# A minibinder against an iron-molybdenum cofactor biosynthesis domain

A phenylalanine stands out from a helix on the target, with aliphatic side chains beside it and polar ones around the rim of the site. The target is a dinitrogenase iron-molybdenum cofactor biosynthesis domain-containing protein from Ignavibacteriota, and its partner is an 89-residue minibinder. All structures and binding effects here are computed, not measured.

Target sequence: MKIAICSLSECKYSIIANSISETKYILIYDFIENKVIEKITNNFLNSPSSEIFCAQLLISKGISAVVCQNFEDNAKKLFDAANIQVIEDIQNMMV

Starting binder: MSELEKIREYVKKDMSREEIEEIAKLLEVLVKKMEKGDPSSDDYFDVFGNIPPALINLIVELMSKKPQTYETELKILKEFLEILKELLN

Predicted complex (target, then binder):
């Protein structure tokens, strides 16, 4: 089982990003390996395309859930259609 | 093989003519809004919400190898649109 964590940094002091489009990094955590297995830089930050490209990229990674403080409507529709659980978390997480 | 050729081959192999027509129509709308400087999340959703993830990965991979600017995104999406138009002829 793999989950995606939207993060403002790639280090262990990660803070959960406000939204999919504003995330600087996405950390892929694998519960079988019990660690972050991939760190993705959002190459579309500050582009109107960020929400949709990040969402579709994550769907292609085979994740079961995605964690962010909030989710834009269209990103949420994409995750719901792909049977990916959206988890809204307003707390800071350390990864 | 270049990323554009990978995209062309994917579209030729895995997309029906009806899918290509629909995506080309929606992509033309998006490109025109990008040229005017006012695309929305809905415009991207209309196009990319209906494209298979494998094709999205090819497009994102192409974009990641070039400067991440609005102008470069627009150029790449215009190239994608031209591929679709060529395959419809």
């Amino acid at each position: 089982m793999k989950i995606a964590i939207c993060s403002l940094s790639e280090c262990k002091y990660s803070i959960i990003a406000n939204s999919i489009s504003e995330t600087k990094y996405i950390l892929i955590y694998d519960f079988i390996e019990n660690k972050v297995i991939e760190k993705i830089t959002n190459n579309f930050l500050n582009s109107p395309s960020s929400e949709i490209f990040c969402a579709q990229l994550l769907i292609s990674k085979g994740i079961s859930a995605v964690v962010c403080q909030n989710f834009e409507d269209n990103a949420k529709k994409l995750f719901d259609a792909a049977n990916i659980q959206v988890i809204e978390d307003i707390q800071n997480m350390m990864v | 093989m270049s990323e554009l050729e990978k995209i062309r081959e994917y579209v030729k192999k895995d997309m029906s003519r009806e899918e290509i027509e629909e995506i080309a129509k929606l992509l033309e709308v998006l490109v025109k809004k990008m040229e005017k400087g006012d695309p929305s999340s809905d415009d991207y959703f209309d196009v990319f919400g209906n494209i298979p993830p494998a094709l999205i990965n090819l497009i994102v991979e192409l974009m990641s190898k070039k400067p991440q600017t609005y102008e470069t995104e627009l150029k790449i999406l215009k190239e994608f649109l031209e591929i679709l138009k060529e395959l419809l002829n």

Binder helix 3 lies against target Pro48, Ile52, Phe53 and Asn74, helix 4 runs from target Ser60 to Phe44, and helix 5 meets target Ser47 and Ser49. Each mutant is built on and compared with the incumbent, the best design so far. Swaps always refer to the binder.

## Helix 3 and the central target helix

Does Y44F cost us anything in binding to the target?

Prediction: No, binding holds. In helix 3, binder Phe44 rests on target Pro48, Ser49 and Ile52 just as the tyrosine does, so the hydroxyl seems dispensable. With nothing gained, the starting design remains the incumbent.

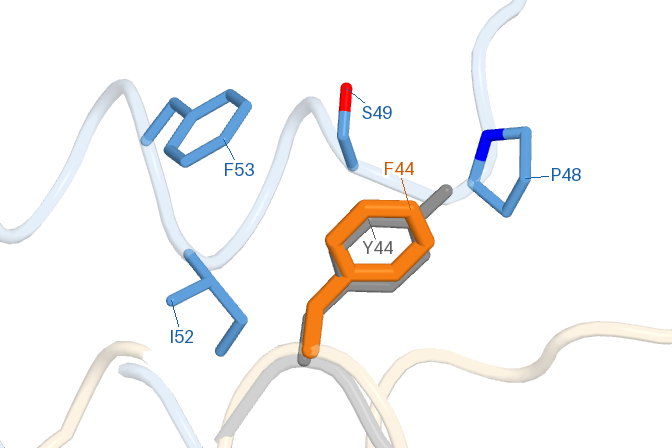
Y44F, with the old side chain in gray, the new one in orange, and target Pro48, Ser49, Ile52 and Phe53 in blue. These views use one predicted model apiece and draw its polar contacts as dashes; the description keeps to bonds found in a majority of the models.

If the binder carried F48W, would its binding get stronger?

Prediction: No, it would weaken sharply. Binder Phe48 lies against target Phe53 and hydrogen-bonds through its backbone to target Gln56. The tryptophan mutant cannot be placed reliably and is dropped. The larger indole may not fit this central spot.

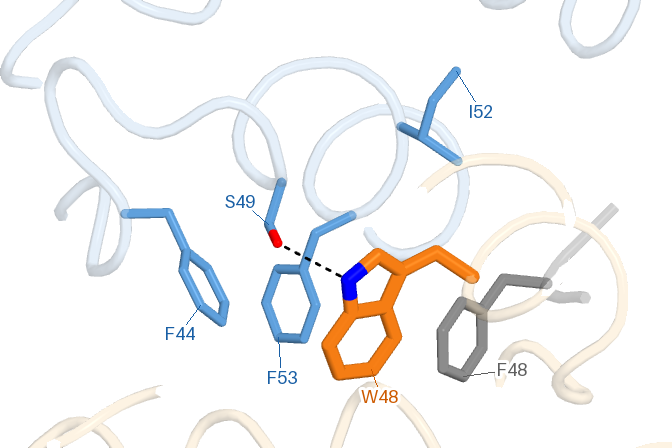
F48W beside target Phe44, Ser49, Ile52 and Phe53.

Does S41F make the binder–target association less stable?

Prediction: Yes, far less stable. Binder Ser41 hydrogen-bonds to target Glu51 and Asn74, which a phenyl ring cannot do. The discarded mutant has no dependable bound structure, so a poor match between bulky ring and polar rim is only an inference.

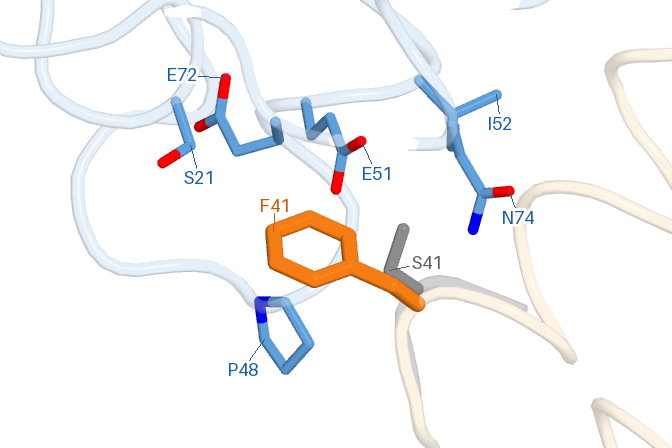
S41F laid onto the earlier design's pose, near target Glu51, Ile52, Glu72 and Asn74.

## The target loop and the aromatic face of helix 3

Do M63F and Q68A together cost us any binding?

Prediction: Yes, binding weakens. In helix 4, binder Phe63 keeps methionine's contacts with target Phe44 and Phe53. Ala68, in the following binder loop, replaces packing against target Asn43 with a backbone hydrogen bond to it and touches target Phe44. Farther off, binder Pro39 leaves target Pro48, and binder Ser41 switches from target Glu51 to Glu72. The binder may have shifted, but neither swap can be blamed alone, and neither is kept.

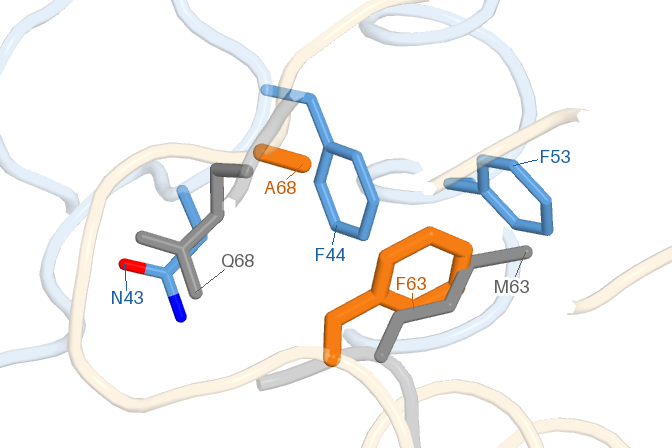
M63F and Q68A with target Asn43, Phe44 and Phe53.

If the binder carried Y44F and S64G, would it bind more strongly?

Prediction: Yes, it would, and this mutant becomes the incumbent. Binder Phe44 now also reaches target Phe53. Where Ser64 in helix 4 only grazes target Asn43, Gly64 hydrogen-bonds to it through the backbone, and binder Gln68 trades its packing there for a backbone bond too. Binder Val60 gains target Leu57, while binder Asn57 loses its bond to target Ser60. Since Y44F alone is neutral, the gain probably needs the glycine, which may let the backbones draw closer.

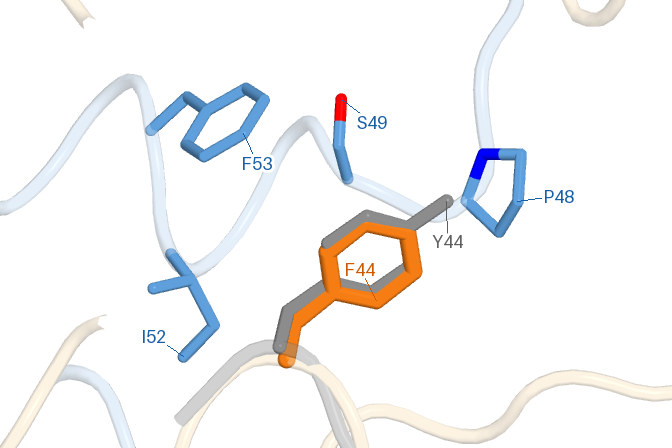
Y44F among target Pro48, Ser49, Ile52 and Phe53.

Do F48T and K66H make the association less stable?

Prediction: Yes, by a wide margin. Binder Thr48 touches target Ile52, giving up Phe53 and Gln56. In the binder loop, His66 loses lysine's faint contact with target Asn43. The backbone bonds to Asn43 also vanish, as does binder Val60's contact with target Leu57. The missing ring is the likelier cause, though it is not isolated. The incumbent stays.

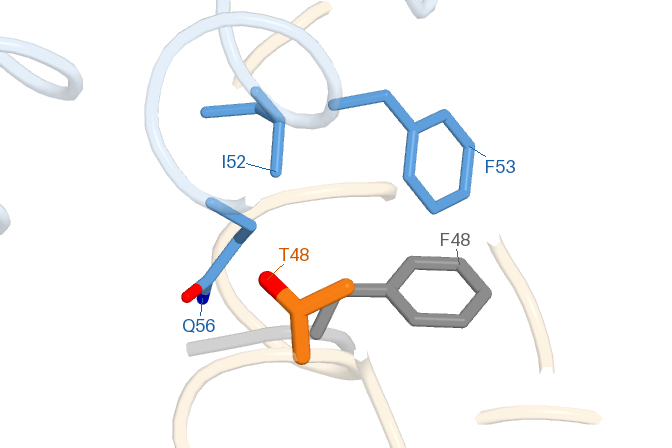
F48T with target Ile52, Phe53 and Gln56.

Do F45T and Q68H cost us anything in binding?

Prediction: Yes, a great deal. In the incumbent, Phe45 nestles among target Ile52, Asn74, Lys77 and Leu78, while Gln68 meets target Asn43 and Phe44. The mutant finds no convincing placement and is set aside. Threonine is probably too small for that patch, although the histidine may contribute.

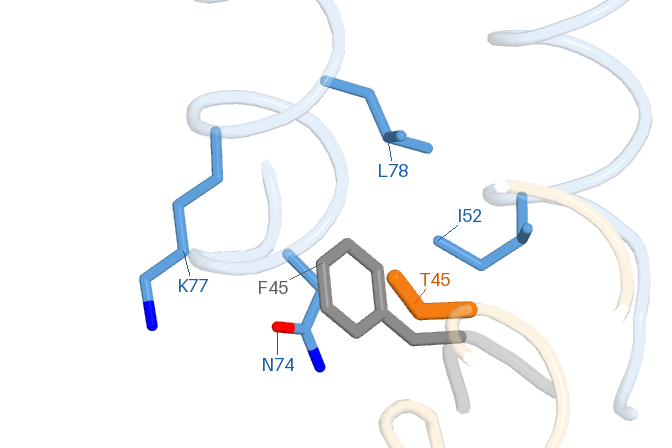
F45T facing target Ile52, Asn74, Lys77 and Leu78.

## The flanks of the site

If the binder carried D42E and M63H, would its binding get stronger?

Prediction: No, it would stay about the same. In helix 3, binder Glu42 preserves aspartate's hydrogen bond to target Asn74. Binder His63 keeps target Phe44 but not Phe53. Binder Ser41, Phe45 and Val60 lose target Asn74, Lys77 and Leu57, respectively, perhaps offset by new contacts with target Gln56 and Ser60. Neither swap is carried forward.

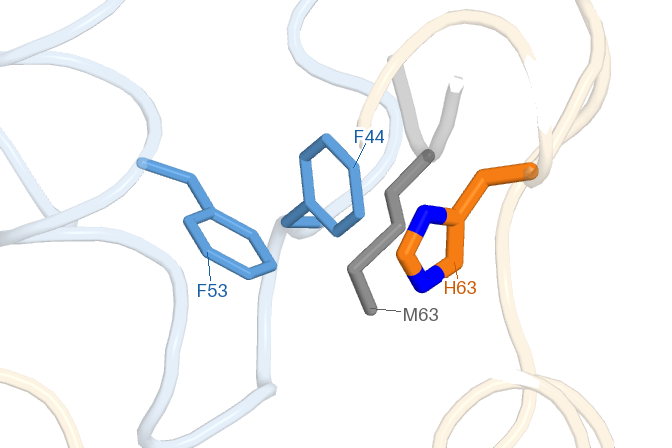
M63H next to target Phe44 and Phe53.

Does K66E make the association less stable?

Prediction: No, stability is about the same. Lysine and glutamate alike only brush target Asn43, which may be why reversing the charge matters little. Binder Phe44 slips off target Phe53 at no evident cost, and the incumbent stands.

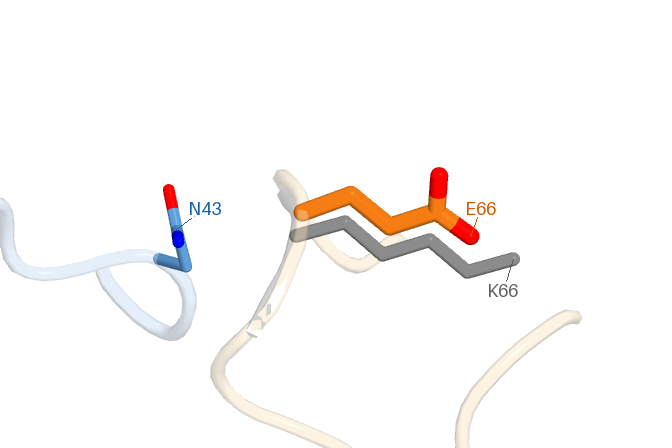
K66E near target Asn43.

Is there a binding cost to F45Y with M63A?

Prediction: No, binding holds. Binder Tyr45 covers the same target residues as phenylalanine, suggesting that either ring serves. Binder Ala63 retains target Phe44 but falls short of Phe53. Contacts grow at target Gln56 and Ser60 and thin at Asn43, Phe53 and Leu57. The pair is not adopted.

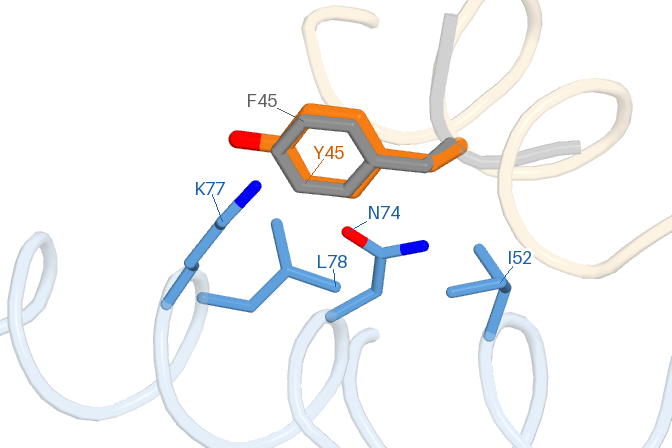
F45Y among target Ile52, Asn74, Lys77 and Leu78.

Would D42A and K65R make binding stronger?

Prediction: No, it would weaken instead. Binder Ala42 cannot make aspartate's hydrogen bond to target Asn74, and binder Ser41 loses its bond there too. Arg65, at the end of helix 4, skims target Asn43 much as lysine does. That points to the lost polar contacts, without proving it. Both swaps are dropped.

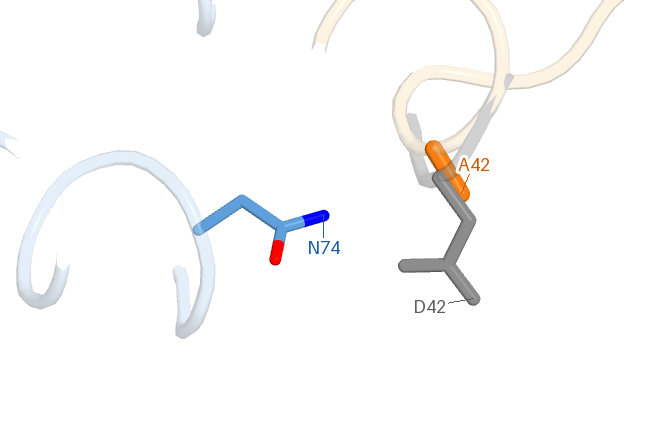
D42A opposite target Asn74.

## Helix 5

Do M63A and T72Q destabilize the association?

Prediction: No, stability hardly changes. Binder Ala63 again keeps target Phe44 and loses Phe53, while position 72 in helix 5 makes no lasting target contact with either side chain. Helix 4 gains contacts at target Ile59 and Ser60, possibly balancing those that binder Val60 and Tyr70 lose at target Leu57 and Pro48. The incumbent is unchanged.

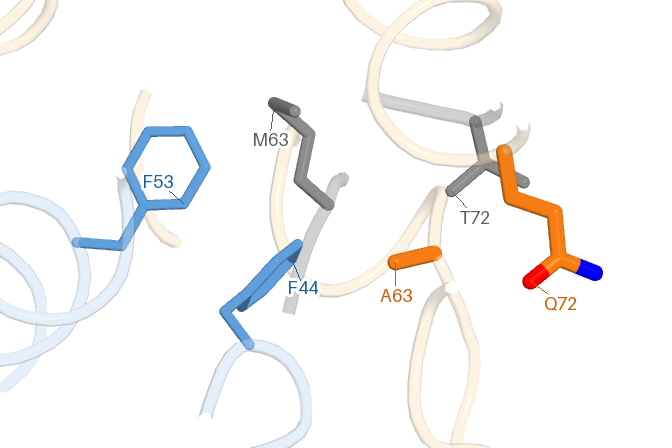
M63A and T72Q with target Phe44 and Phe53.

Does L77F cost us anything in binding?

Prediction: No, it gains binding. Binder Leu77 in helix 5 has no consistent contact with the target, but Phe77 reaches target Phe53. Binder Val60 also settles against that ring as binder Phe44 leaves it. The longer, aromatic side chain plausibly improves the nonpolar enclosure of target Phe53. L77F joins Y44F and S64G in the incumbent.

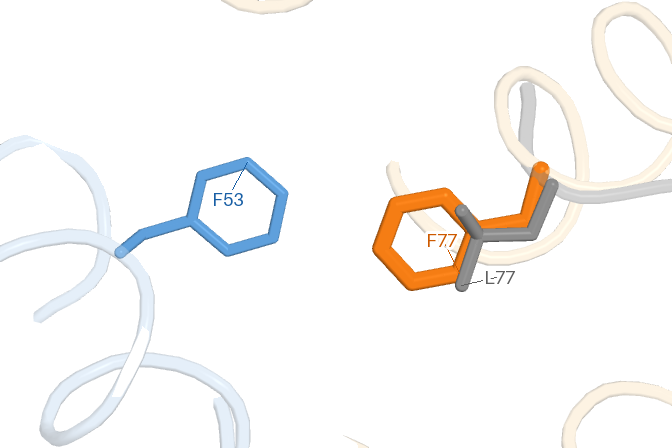
L77F beside target Phe53.

## Helix 3 and the polar rim

If the binder carried S41G and F45I, would its binding get stronger?

Prediction: No, it would be much weaker. Glycine removes the hydroxyl that bonds to target Glu51 and Asn74, and isoleucine replaces the ring lying between target Ile52 and Leu78. Either loss could matter, and the modelled complex is too uncertain to separate them. The mutant is dropped.

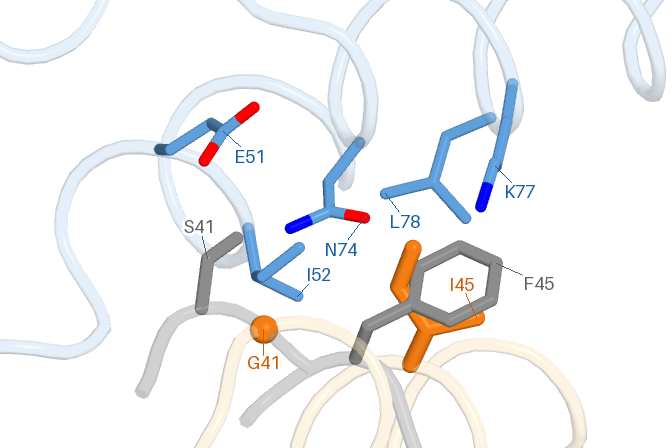
F45I and S41G with target Glu51, Ile52, Asn74, Lys77 and Leu78.

Do F44I and P53Q make the association less stable?

Prediction: No, it becomes more stable, and both swaps enter the incumbent. Binder Ile44 covers target Pro48, Ser49 and Ile52 as phenylalanine does, so a ring seems unnecessary there. In helix 4, binder Gln53 exchanges proline's packing against target Ser60 for a hydrogen bond to target Gln56. Binder Asn57 and Val60 gain contact with target Ser60 and Gln56, and binder Glu73 bonds to the backbone of target Ser49. The glutamine's new bond may help, but neither swap is tested alone.

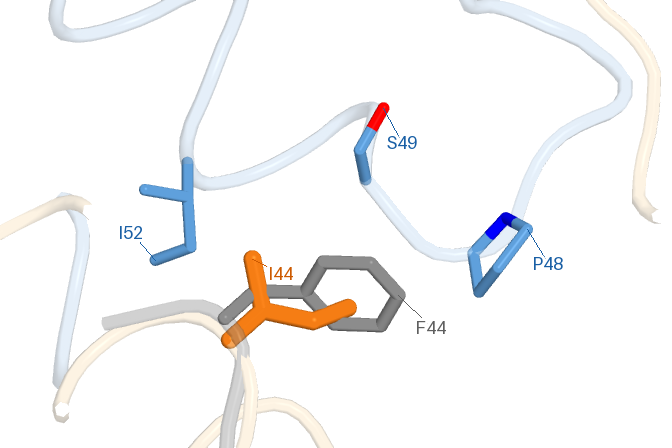
F44I against target Pro48, Ser49 and Ile52.

Do S41K and K65I cost us any binding?

Prediction: Yes, binding weakens. Binder Lys41 only skirts target Glu51, Glu72 and Asn74, without serine's hydrogen bonds, and binder Ile65 remains marginal at target Asn43. Contacts with target Pro48, Gln56 and Ser60 thin, though binder Val60 gains target Phe44. Lysine's charge looks suited to the glutamates, but a short side chain may matter more at position 41. Neither swap is kept.

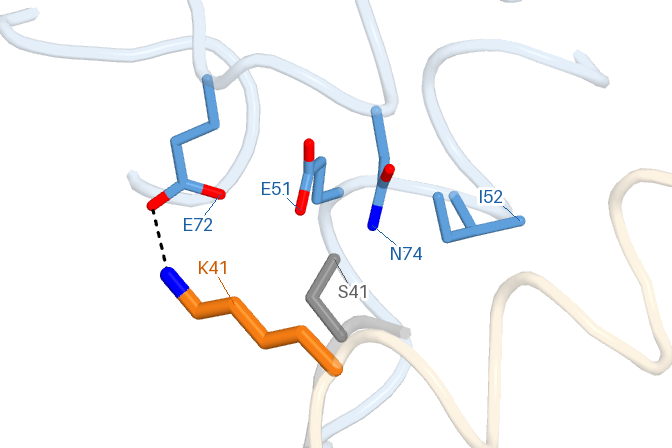
S41K near target Glu51, Ile52, Glu72 and Asn74.

If this incumbent carried K66E, would its binding get stronger?

Prediction: No, it would stay about the same. Either side chain again makes only glancing contact with target Asn43. Binder Glu73 loses its bond to the backbone of target Ser49 with little apparent effect, and the binder keeps Lys66.

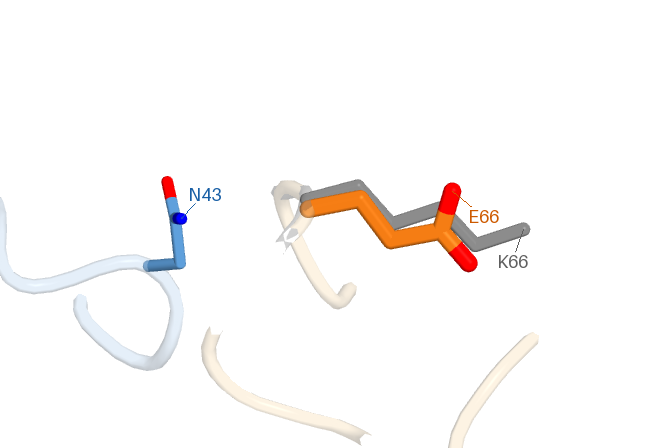
K66E alongside target Asn43.

## The whole interface

The best design carries Y44I, P53Q, S64G and L77F relative to the start. It is predicted to bind far better, with a confidently modelled interface.

Final binder: MSELEKIREYVKKDMSREEIEEIAKLLEVLVKKMEKGDPSSDDIFDVFGNIPQALINLIVELMGKKPQTYETELKIFKEFLEILKELLN

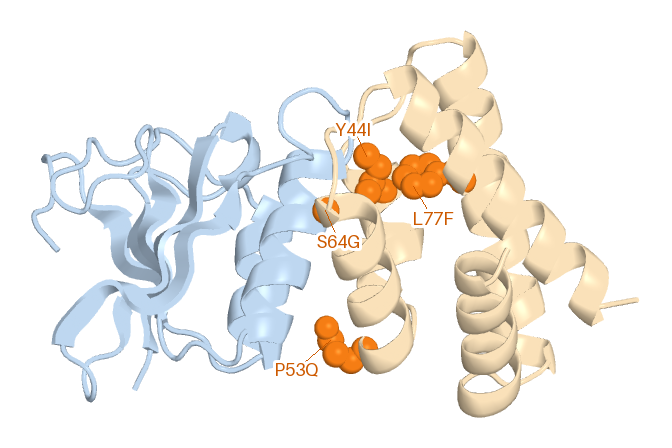
The final complex, with the target in pale blue, the binder in pale orange and side chains that differ from the start as orange spheres.

What does this target want from a binder?

The predictions favor nonpolar cover for target Ile52 and Phe53, built from binder Phe48, Phe77, Val60 and an aromatic ring at position 45. Binder position 44 accepts a ring or, alongside Gln53, isoleucine.

At the rim, they favor well-placed hydrogen bonds: binder Ser41 and an acidic residue at 42 for target Glu51 and Asn74, binder Gln53 for target Gln56, and binder Glu73, never varied, for target Ser47 and Ser49. Binder Gly64 appears to help the backbone meet target Asn43. Binder positions 66 and 72 tolerate the swaps tried, and position 63 takes histidine or alanine in the pairs tested.

The predictions disfavor tryptophan at binder position 48 and phenylalanine at 41. Paired swaps also argue, less directly, against threonine at 48, glycine or lysine at 41, alanine at 42, a nonaromatic residue at 45, and Phe63 combined with Ala68.